Student: The target is the core-binding domain of the tyrosine recombinase XerC from Chromohalobacter salexigens: MHAAVERFLHSLSGHASPATLDAYRRDLTALARFLEASGIDDWAALDVAQVRRFMGAERTRGLAPRSLARRRAALSRFADHLV

The starting nanobody is: QVQLVESGGGLVQAGDSLRLSCAASGRDFSDYSMGWFRQALGKEREFVAVIASLVGSTYYTDSVKGRFTISRDNAKNTVYLQMNSLKPEDTAVYYCARRKRGPTAPYYDEEGYAYWGQGTQVTVSS

A model of the two together, with the target as the first chain:
Amino acid sequence: MHAAVERFLHSLSGHASPATLDAYRRDLTALARFLEASGIDDWAALDVAQVRRFMGAERTRGLAPRSLARRRAALSRFADHLV
Amino acid sequence: QVQLVESGGGLVQAGDSLRLSCAASGRDFSDYSMGWFRQALGKEREFVAVIASLVGSTYYTDSVKGRFTISRDNAKNTVYLQMNSLKPEDTAVYYCARRKRGPTAPYYDEEGYAYWGQGTQVTVSS
Repeated sequence: MHAAVERFLHSLSGHASPATLDAYRRDLTALARFLEASGIDDWAALDVAQVRRFMGAERTRGLAPRSLARRRAALSRFADHLV
Repeated sequence: QVQLVESGGGLVQAGDSLRLSCAASGRDFSDYSMGWFRQALGKEREFVAVIASLVGSTYYTDSVKGRFTISRDNAKNTVYLQMNSLKPEDTAVYYCARRKRGPTAPYYDEEGYAYWGQGTQVTVSS
């Protein structure tokens, strides 16, 4: 897993449950795969439009509303950590 | 400055296997996608494989799919190309390359790569 993701998850290890960290890892892995399929391979190139495209693709794939909400939360926290 | 040094080339027979290595200098190796290109005598350099930096997705040119495997070891700052079932048409100088940051040309286009090694010769005799 990319070092930026592992640093983010480590920063949460005293504040979030192991189950929450595992869920966030899966969420960020899915985002990274989506970005790479689109030719984006640098977290610094991530922007709001790409996050919206990713979330839209996840909804079309049929992800449950609760799962979409968790993913949105994970992506928002990760984006704040990158700043 | 980034330096890329390929090794592991040589003369082999058709059907043999060979593993190429590319050692990268510099910081933040894990942040960059890495690729392999090759150039046969008298031909343009062509894309072979790429391993992306975020989760390690891989892409291959059609002629090597199922035979070649790209991999990386971030602890050693090294990218590999495992080449199985080699054919005479695989004969070329093989180049390691590092992708540019940010939005850039597609993975198969050399314009998307900022740094290149000097190359290692692979010769496959029939």

Where do they meet?

Tutor: Mainly at the target's helix from Thr29 to Ala37 and the loop after it, including the acidic Glu36, Asp41 and Asp42. The binder's CDR2 lies against the helix, while CDR3 meets the loop. Numbering runs sequentially along each chain. Every structure here, and every gain or loss, is computed rather than measured.

Student: The first candidate mutates the binder with Ser53Pro and Arg99Gln. What do those residues do?

Tutor: Ser53 in CDR2 hydrogen-bonds to the backbone of target Asp41, and Arg99 in CDR3 forms a salt bridge with its side chain. By the model, this candidate is much less likely to bind. It has no reliable pose, perhaps because both links are compromised.

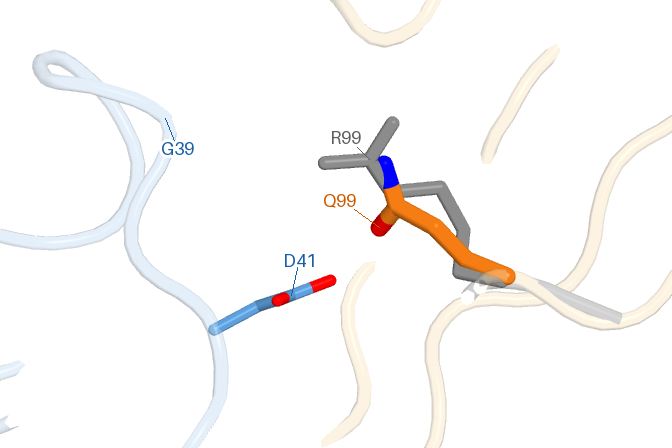
Arg99Gln overlaid on the parent's pose near target Gly39 and Asp41, with the old side chain gray, the new orange and the target blue. These views use one predicted model apiece and draw its polar contacts as dashes; only those that persist from model to model count as bonds in the text.

Student: What about Gly102Ser with Pro103Gly?

Tutor: In CDR3, Gly102's backbone hydrogen-bonds to target Asp42, and Pro103 rests on target Ala45. Predicted binding becomes far less likely. No clear pose emerges; changing both residues may reshape the loop.

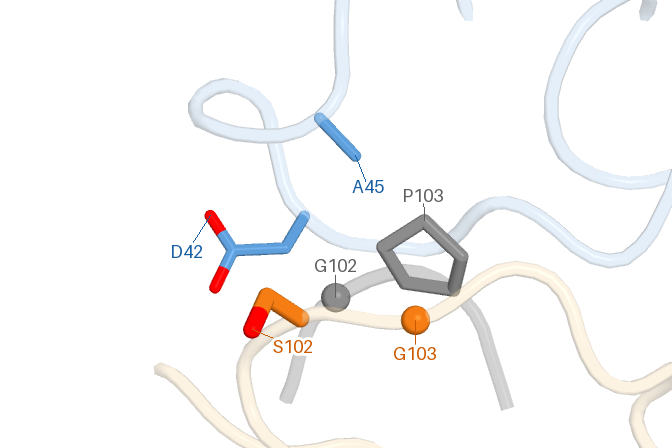
Gly102Ser and Pro103Gly with target Asp42 and Ala45.

Student: And Ser33Ala, Ala52Ser and Val55Ile?

Tutor: Ser33 in CDR1 hydrogen-bonds to target Asp41. In CDR2, Ala52 touches target Glu36, while Val55 covers the helix at Thr29, Ala32 and Arg33. The model finds binding much less likely. It cannot place the binder confidently, and no single mutation can be blamed.

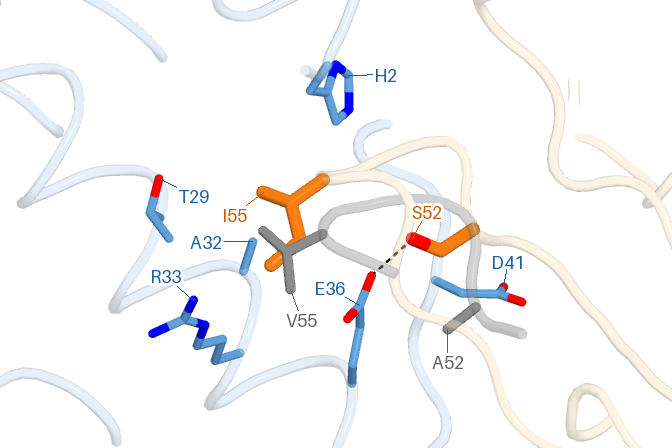
Val55Ile and Ala52Ser near target Ala32, Arg33 and Glu36.

Student: Leu54Val alone?

Tutor: Leu54 nestles among target His2, Ala32, Leu35, Glu36, Asp41 and Trp43. With valine, the modelled chance of binding falls sharply. The pose becomes uncertain, suggesting that a shorter, beta-branched side chain cannot fill this pocket.

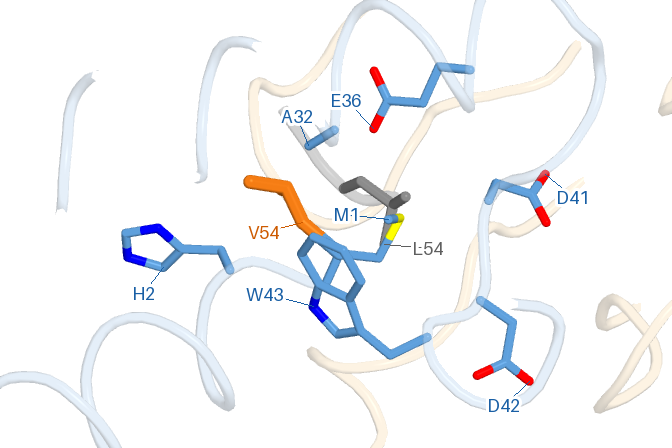
Leu54Val among target His2, Ala32, Glu36 and Trp43.

Student: Arg99Pro alone?

Tutor: That replaces the salt-bridge partner of target Asp41. Binding is far less likely, by the model, and no dependable pose remains. Proline removes the charge and constrains the backbone, and either could matter.

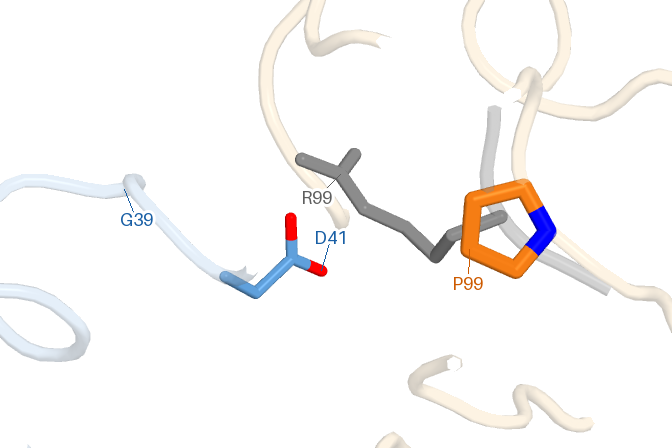
Arg99Pro overlaid on the parent's pose beside target Gly39 and Asp41.

Student: How about Tyr59Phe?

Tutor: Tyr59 in CDR2 only grazes target Glu36 and Ala37. The model rates this candidate more likely to bind, so it becomes the parent. Phe59 settles against both residues, and binder Tyr107 gains contact with Glu36. Shedding the hydroxyl may let the ring sit closer.

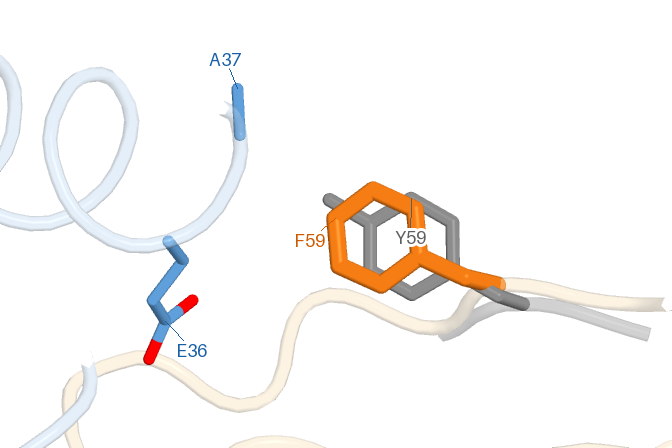
Tyr59Phe beside target Glu36 and Ala37.

Student: Ser53Arg with Pro103Thr?

Tutor: Ser53 bonds to the backbone of target Asp41, and Pro103 touches target Ala45. Binding becomes more likely in the model, and both mutations carry forward. Arg53 keeps that bond, adds one to target His2 and forms a salt bridge with target Asp42, while Thr103 makes no lasting contact. A positive charge plausibly suits this acidic loop, though the pair is not separated.

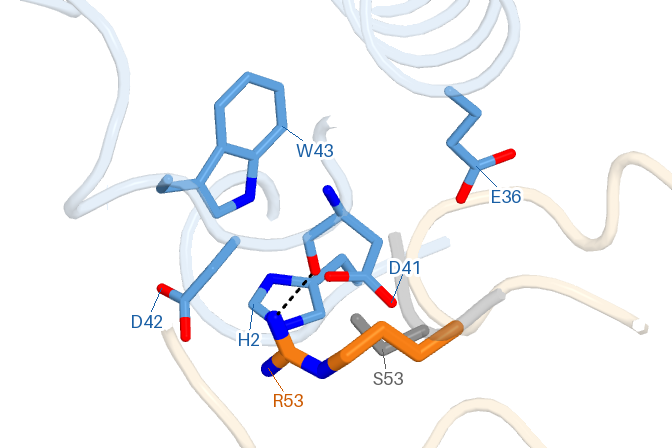
Ser53Arg near target His2, Asp41 and Asp42.

Student: What happens with Ser33Gly, Arg53Gly and Asp109Pro?

Tutor: Ser33 hydrogen-bonds to target Asp41, Arg53 has the contacts just described, and Asp109 in CDR3 has no regular partner. This candidate is predicted more likely to bind and is the new parent. Gly53 bonds to Asp41 through its backbone, Gly33 hardly touches it, and Pro109 stays clear. Binder Ala52 gains contact with Asp41, and Leu54 with target Leu35 and Asp42, but the salt bridges to Asp42 go and Phe59's contact loosens. Small residues may allow a closer fit, or Pro109 may stiffen CDR3.

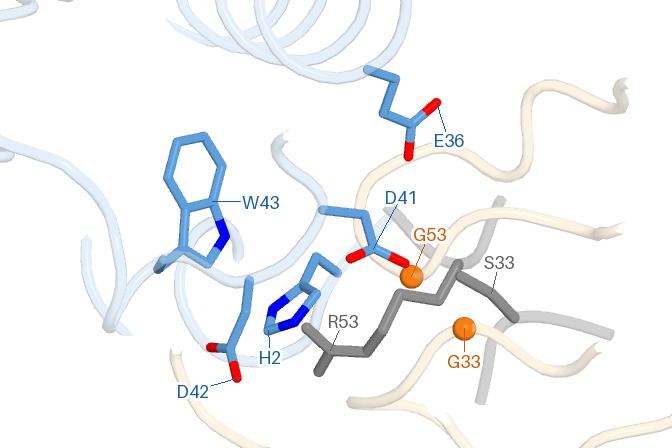
Arg53Gly and Ser33Gly near target His2, Asp41 and Asp42.

Student: Next, Asp31Thr, Leu54Ile and Ser57His?

Tutor: Asp31 in CDR1 skims target His2, Ala3 and Asp41, Leu54 fills its pocket, and Ser57 in CDR2 hydrogen-bonds to target Glu36. The model makes binding much less likely. Thr31 meets His2, and His57 keeps the Glu36 bonds while reaching target Arg33. However, Ile54 misses target Leu35 and binder Val55 loses target Ala32, so poorer packing may contribute.

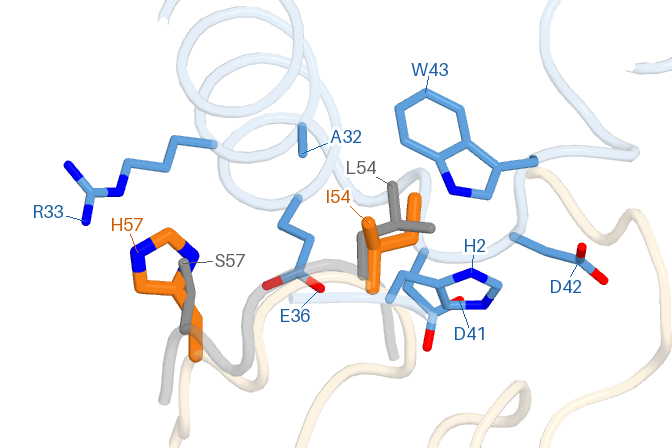
Leu54Ile and Ser57His near target Ala32, Arg33, Glu36 and Trp43.

Student: And Leu54Ile with Ala52Gly and Phe59Tyr?

Tutor: Besides Leu54 in its pocket, Ala52 lies against target Glu36 and Asp41, and Phe59 brushes target Glu36 and Ala37. This candidate is far less likely to bind, by the model. Tyr59 adds hydrogen bonds to the target backbone, but Gly52 makes little contact and Ile54 again misses target Leu35. The lost packing may outweigh the added bonds.

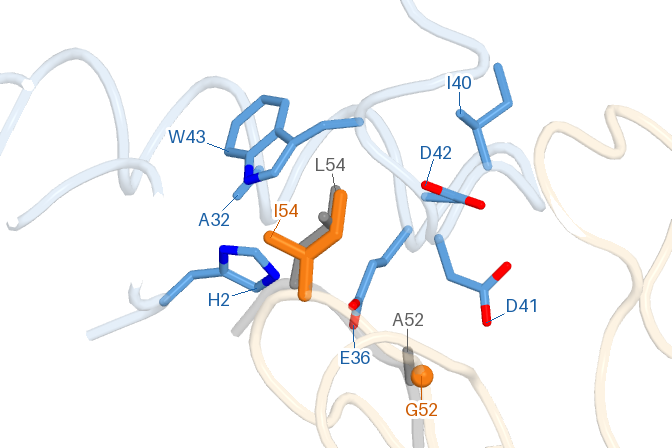
Leu54Ile and Ala52Gly near target Glu36, Asp41 and Trp43.

Student: Asp31Gln, Gly33Lys and Ala52Gly?

Tutor: Asp31 and Gly33 lightly touch target Asp41, while Ala52 presses against it and Glu36. The computed likelihood of binding drops steeply. No trustworthy pose results; lysine may be too bulky here, however suitable its charge.

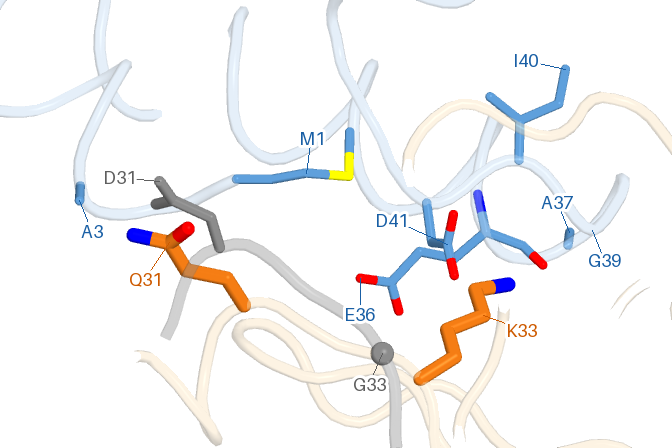
Asp31Gln and Gly33Lys near target Ala3, Glu36 and Asp41.

Student: Ser30Arg, Gly102Glu and Tyr107Arg?

Tutor: Ser30 in CDR1 grazes target His2, and Gly102 bonds to target Asp42. Tyr107 in CDR3 lies on target Gly39 and Asp41 and hydrogen-bonds to Glu36's backbone. The model judges binding much less likely. The pose is unresolved, possibly through losing the aromatic ring.

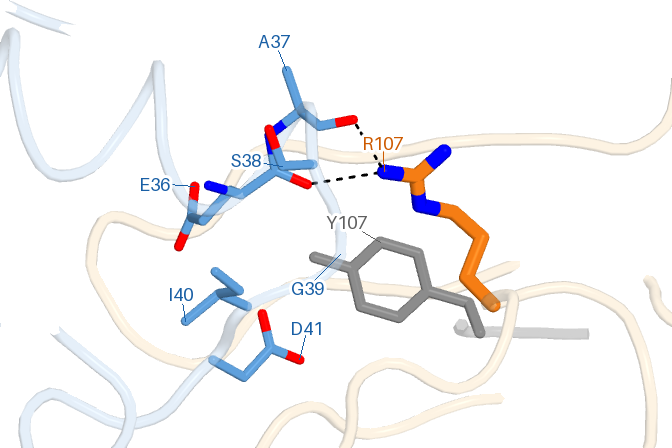
Tyr107Arg near target Glu36, Gly39 and Asp41.

Student: What does Gly102Glu do by itself?

Tutor: The glycine offers only its backbone to target Asp42. Binding is predicted to be less likely, though the drop is smaller than with all three. Glu102 keeps the bond and touches target Ala44, and binder Arg101 regains a salt bridge with Asp42. These contacts don't explain the loss; extra negative charge or losing glycine's flexibility might.

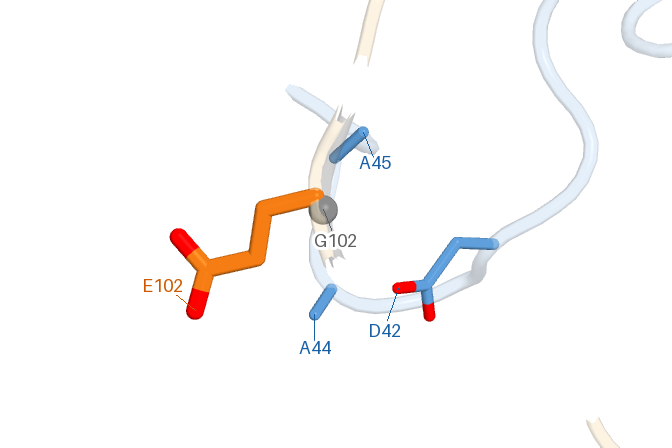
Gly102Glu beside target Asp42, Ala44 and Ala45.

Student: Gly33Tyr, Phe59Asn and Arg99His?

Tutor: Gly33 and Phe59 make only glancing contacts, while Arg99 pairs with target Asp41 and bonds to the backbone of target Gly39. By the model, binding is far less likely. There is no convincing pose. Histidine is shorter and mostly uncharged, and tyrosine may crowd position 33.

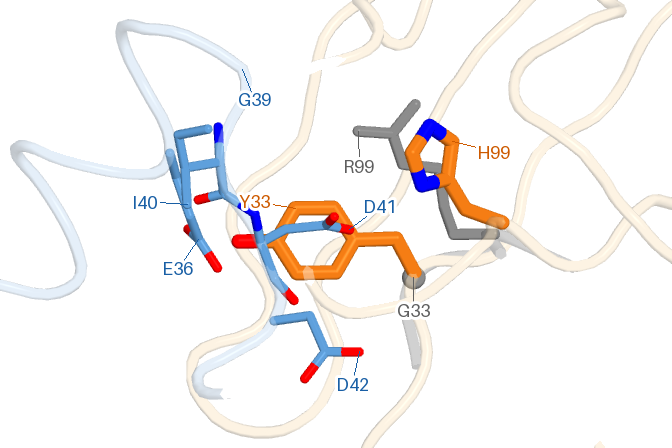
Gly33Tyr and Arg99His overlaid on the parent's pose near target Gly39 and Asp41.

Student: Ala52Gly, Gly53Ser and Phe59Tyr?

Tutor: Ala52 touches target Glu36 and Asp41, Gly53 bonds to Asp41, and Phe59 skims the helix end. The candidate comes out less likely to bind in the model. Ser53 bonds to both acidic residues, but Gly52 and Tyr59 scarcely touch the target, and Leu54 loses target Asp42. Again, looser packing may be the cost.

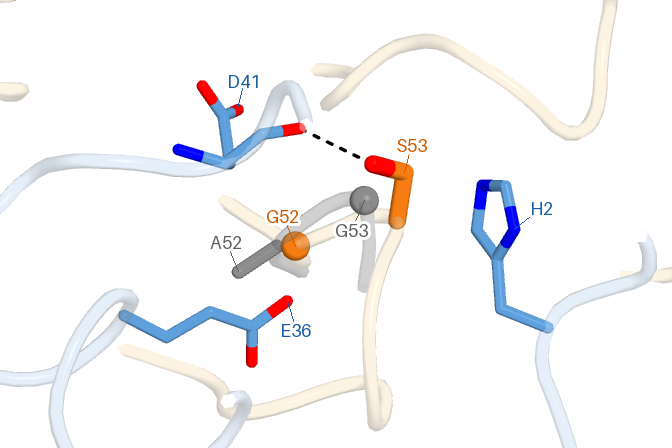
Gly53Ser and Ala52Gly near target His2, Glu36 and Asp41.

Student: Leu54Phe, Ser57Asp and Thr103Ile?

Tutor: Leu54 occupies the pocket, Ser57 bonds to target Glu36, and Thr103 brushes the target loop. Modelled binding becomes much less likely. Phe54 touches more residues and Ile103 remains peripheral, but Asp57 loses the side-chain hydrogen bond and puts a negative charge beside Glu36. Repulsion is a plausible cause, though not isolated.

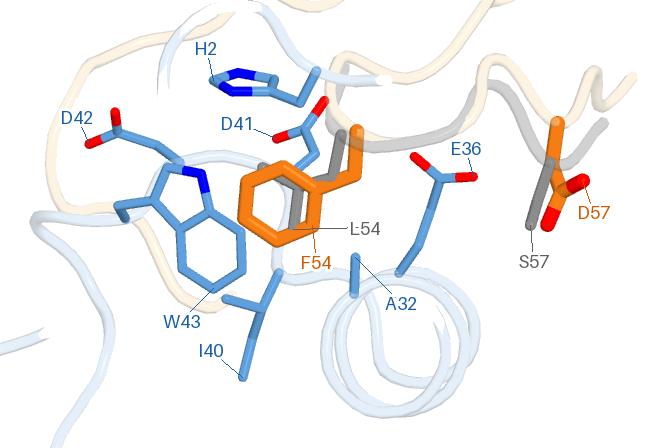
Leu54Phe and Ser57Asp near target Ala32, Glu36 and Trp43.

Student: Gly53Asp with Tyr107Asp?

Tutor: Both original residues contact target Asp41, Gly53 through its backbone and Tyr107 through packing. The model puts this candidate far lower in likelihood of binding. No firm pose appears, and the acidic site probably repels the added carboxylates.

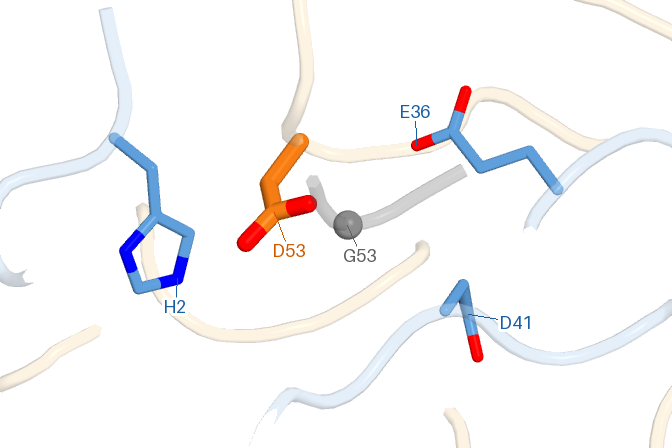
Gly53Asp overlaid on the parent's pose near target His2, Glu36 and Asp41.

Student: Which design is best overall?

Tutor: The eighth candidate, which differs from the start by Ser33Gly, Ser53Gly, Tyr59Phe, Pro103Thr and Asp109Pro. It is much more likely to bind than the start, by the model, with moderate confidence in its interface. Its sequence is: QVQLVESGGGLVQAGDSLRLSCAASGRDFSDYGMGWFRQALGKEREFVAVIAGLVGSTFYTDSVKGRFTISRDNAKNTVYLQMNSLKPEDTAVYYCARRKRGTTAPYYPEEGYAYWGQGTQVTVSS

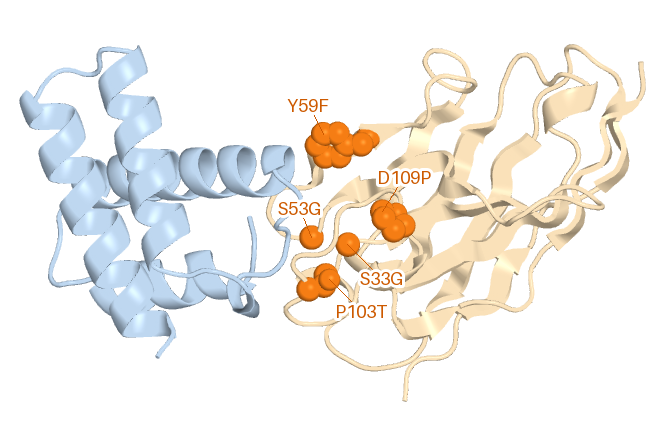
The final complex, with the target pale blue, the binder pale orange and side chains that differ from the start as orange spheres.

Student: So what does this target want?

Tutor: The predictions favor leucine at binder position 54, reaching target Leu35 and Trp43, flanked by the compact Ala52, Gly53 and Val55. The binder's backbone from 54 to 57, together with Ser57's hydroxyl, holds target Glu36. Arg99 supplies a positive charge for target Asp41, Tyr107 lays an aromatic ring on the target loop, and Gly102 offers its backbone to target Asp42. Phenylalanine is preferred to tyrosine at 59, and a small residue seems to suit 33.

They disfavor replacing Leu54 or Arg99, adding bulk at 33, and bringing acidic side chains near the target's acidic patch. Much of this rests on combined mutations, and extra contacts alone do not make predicted binding more likely.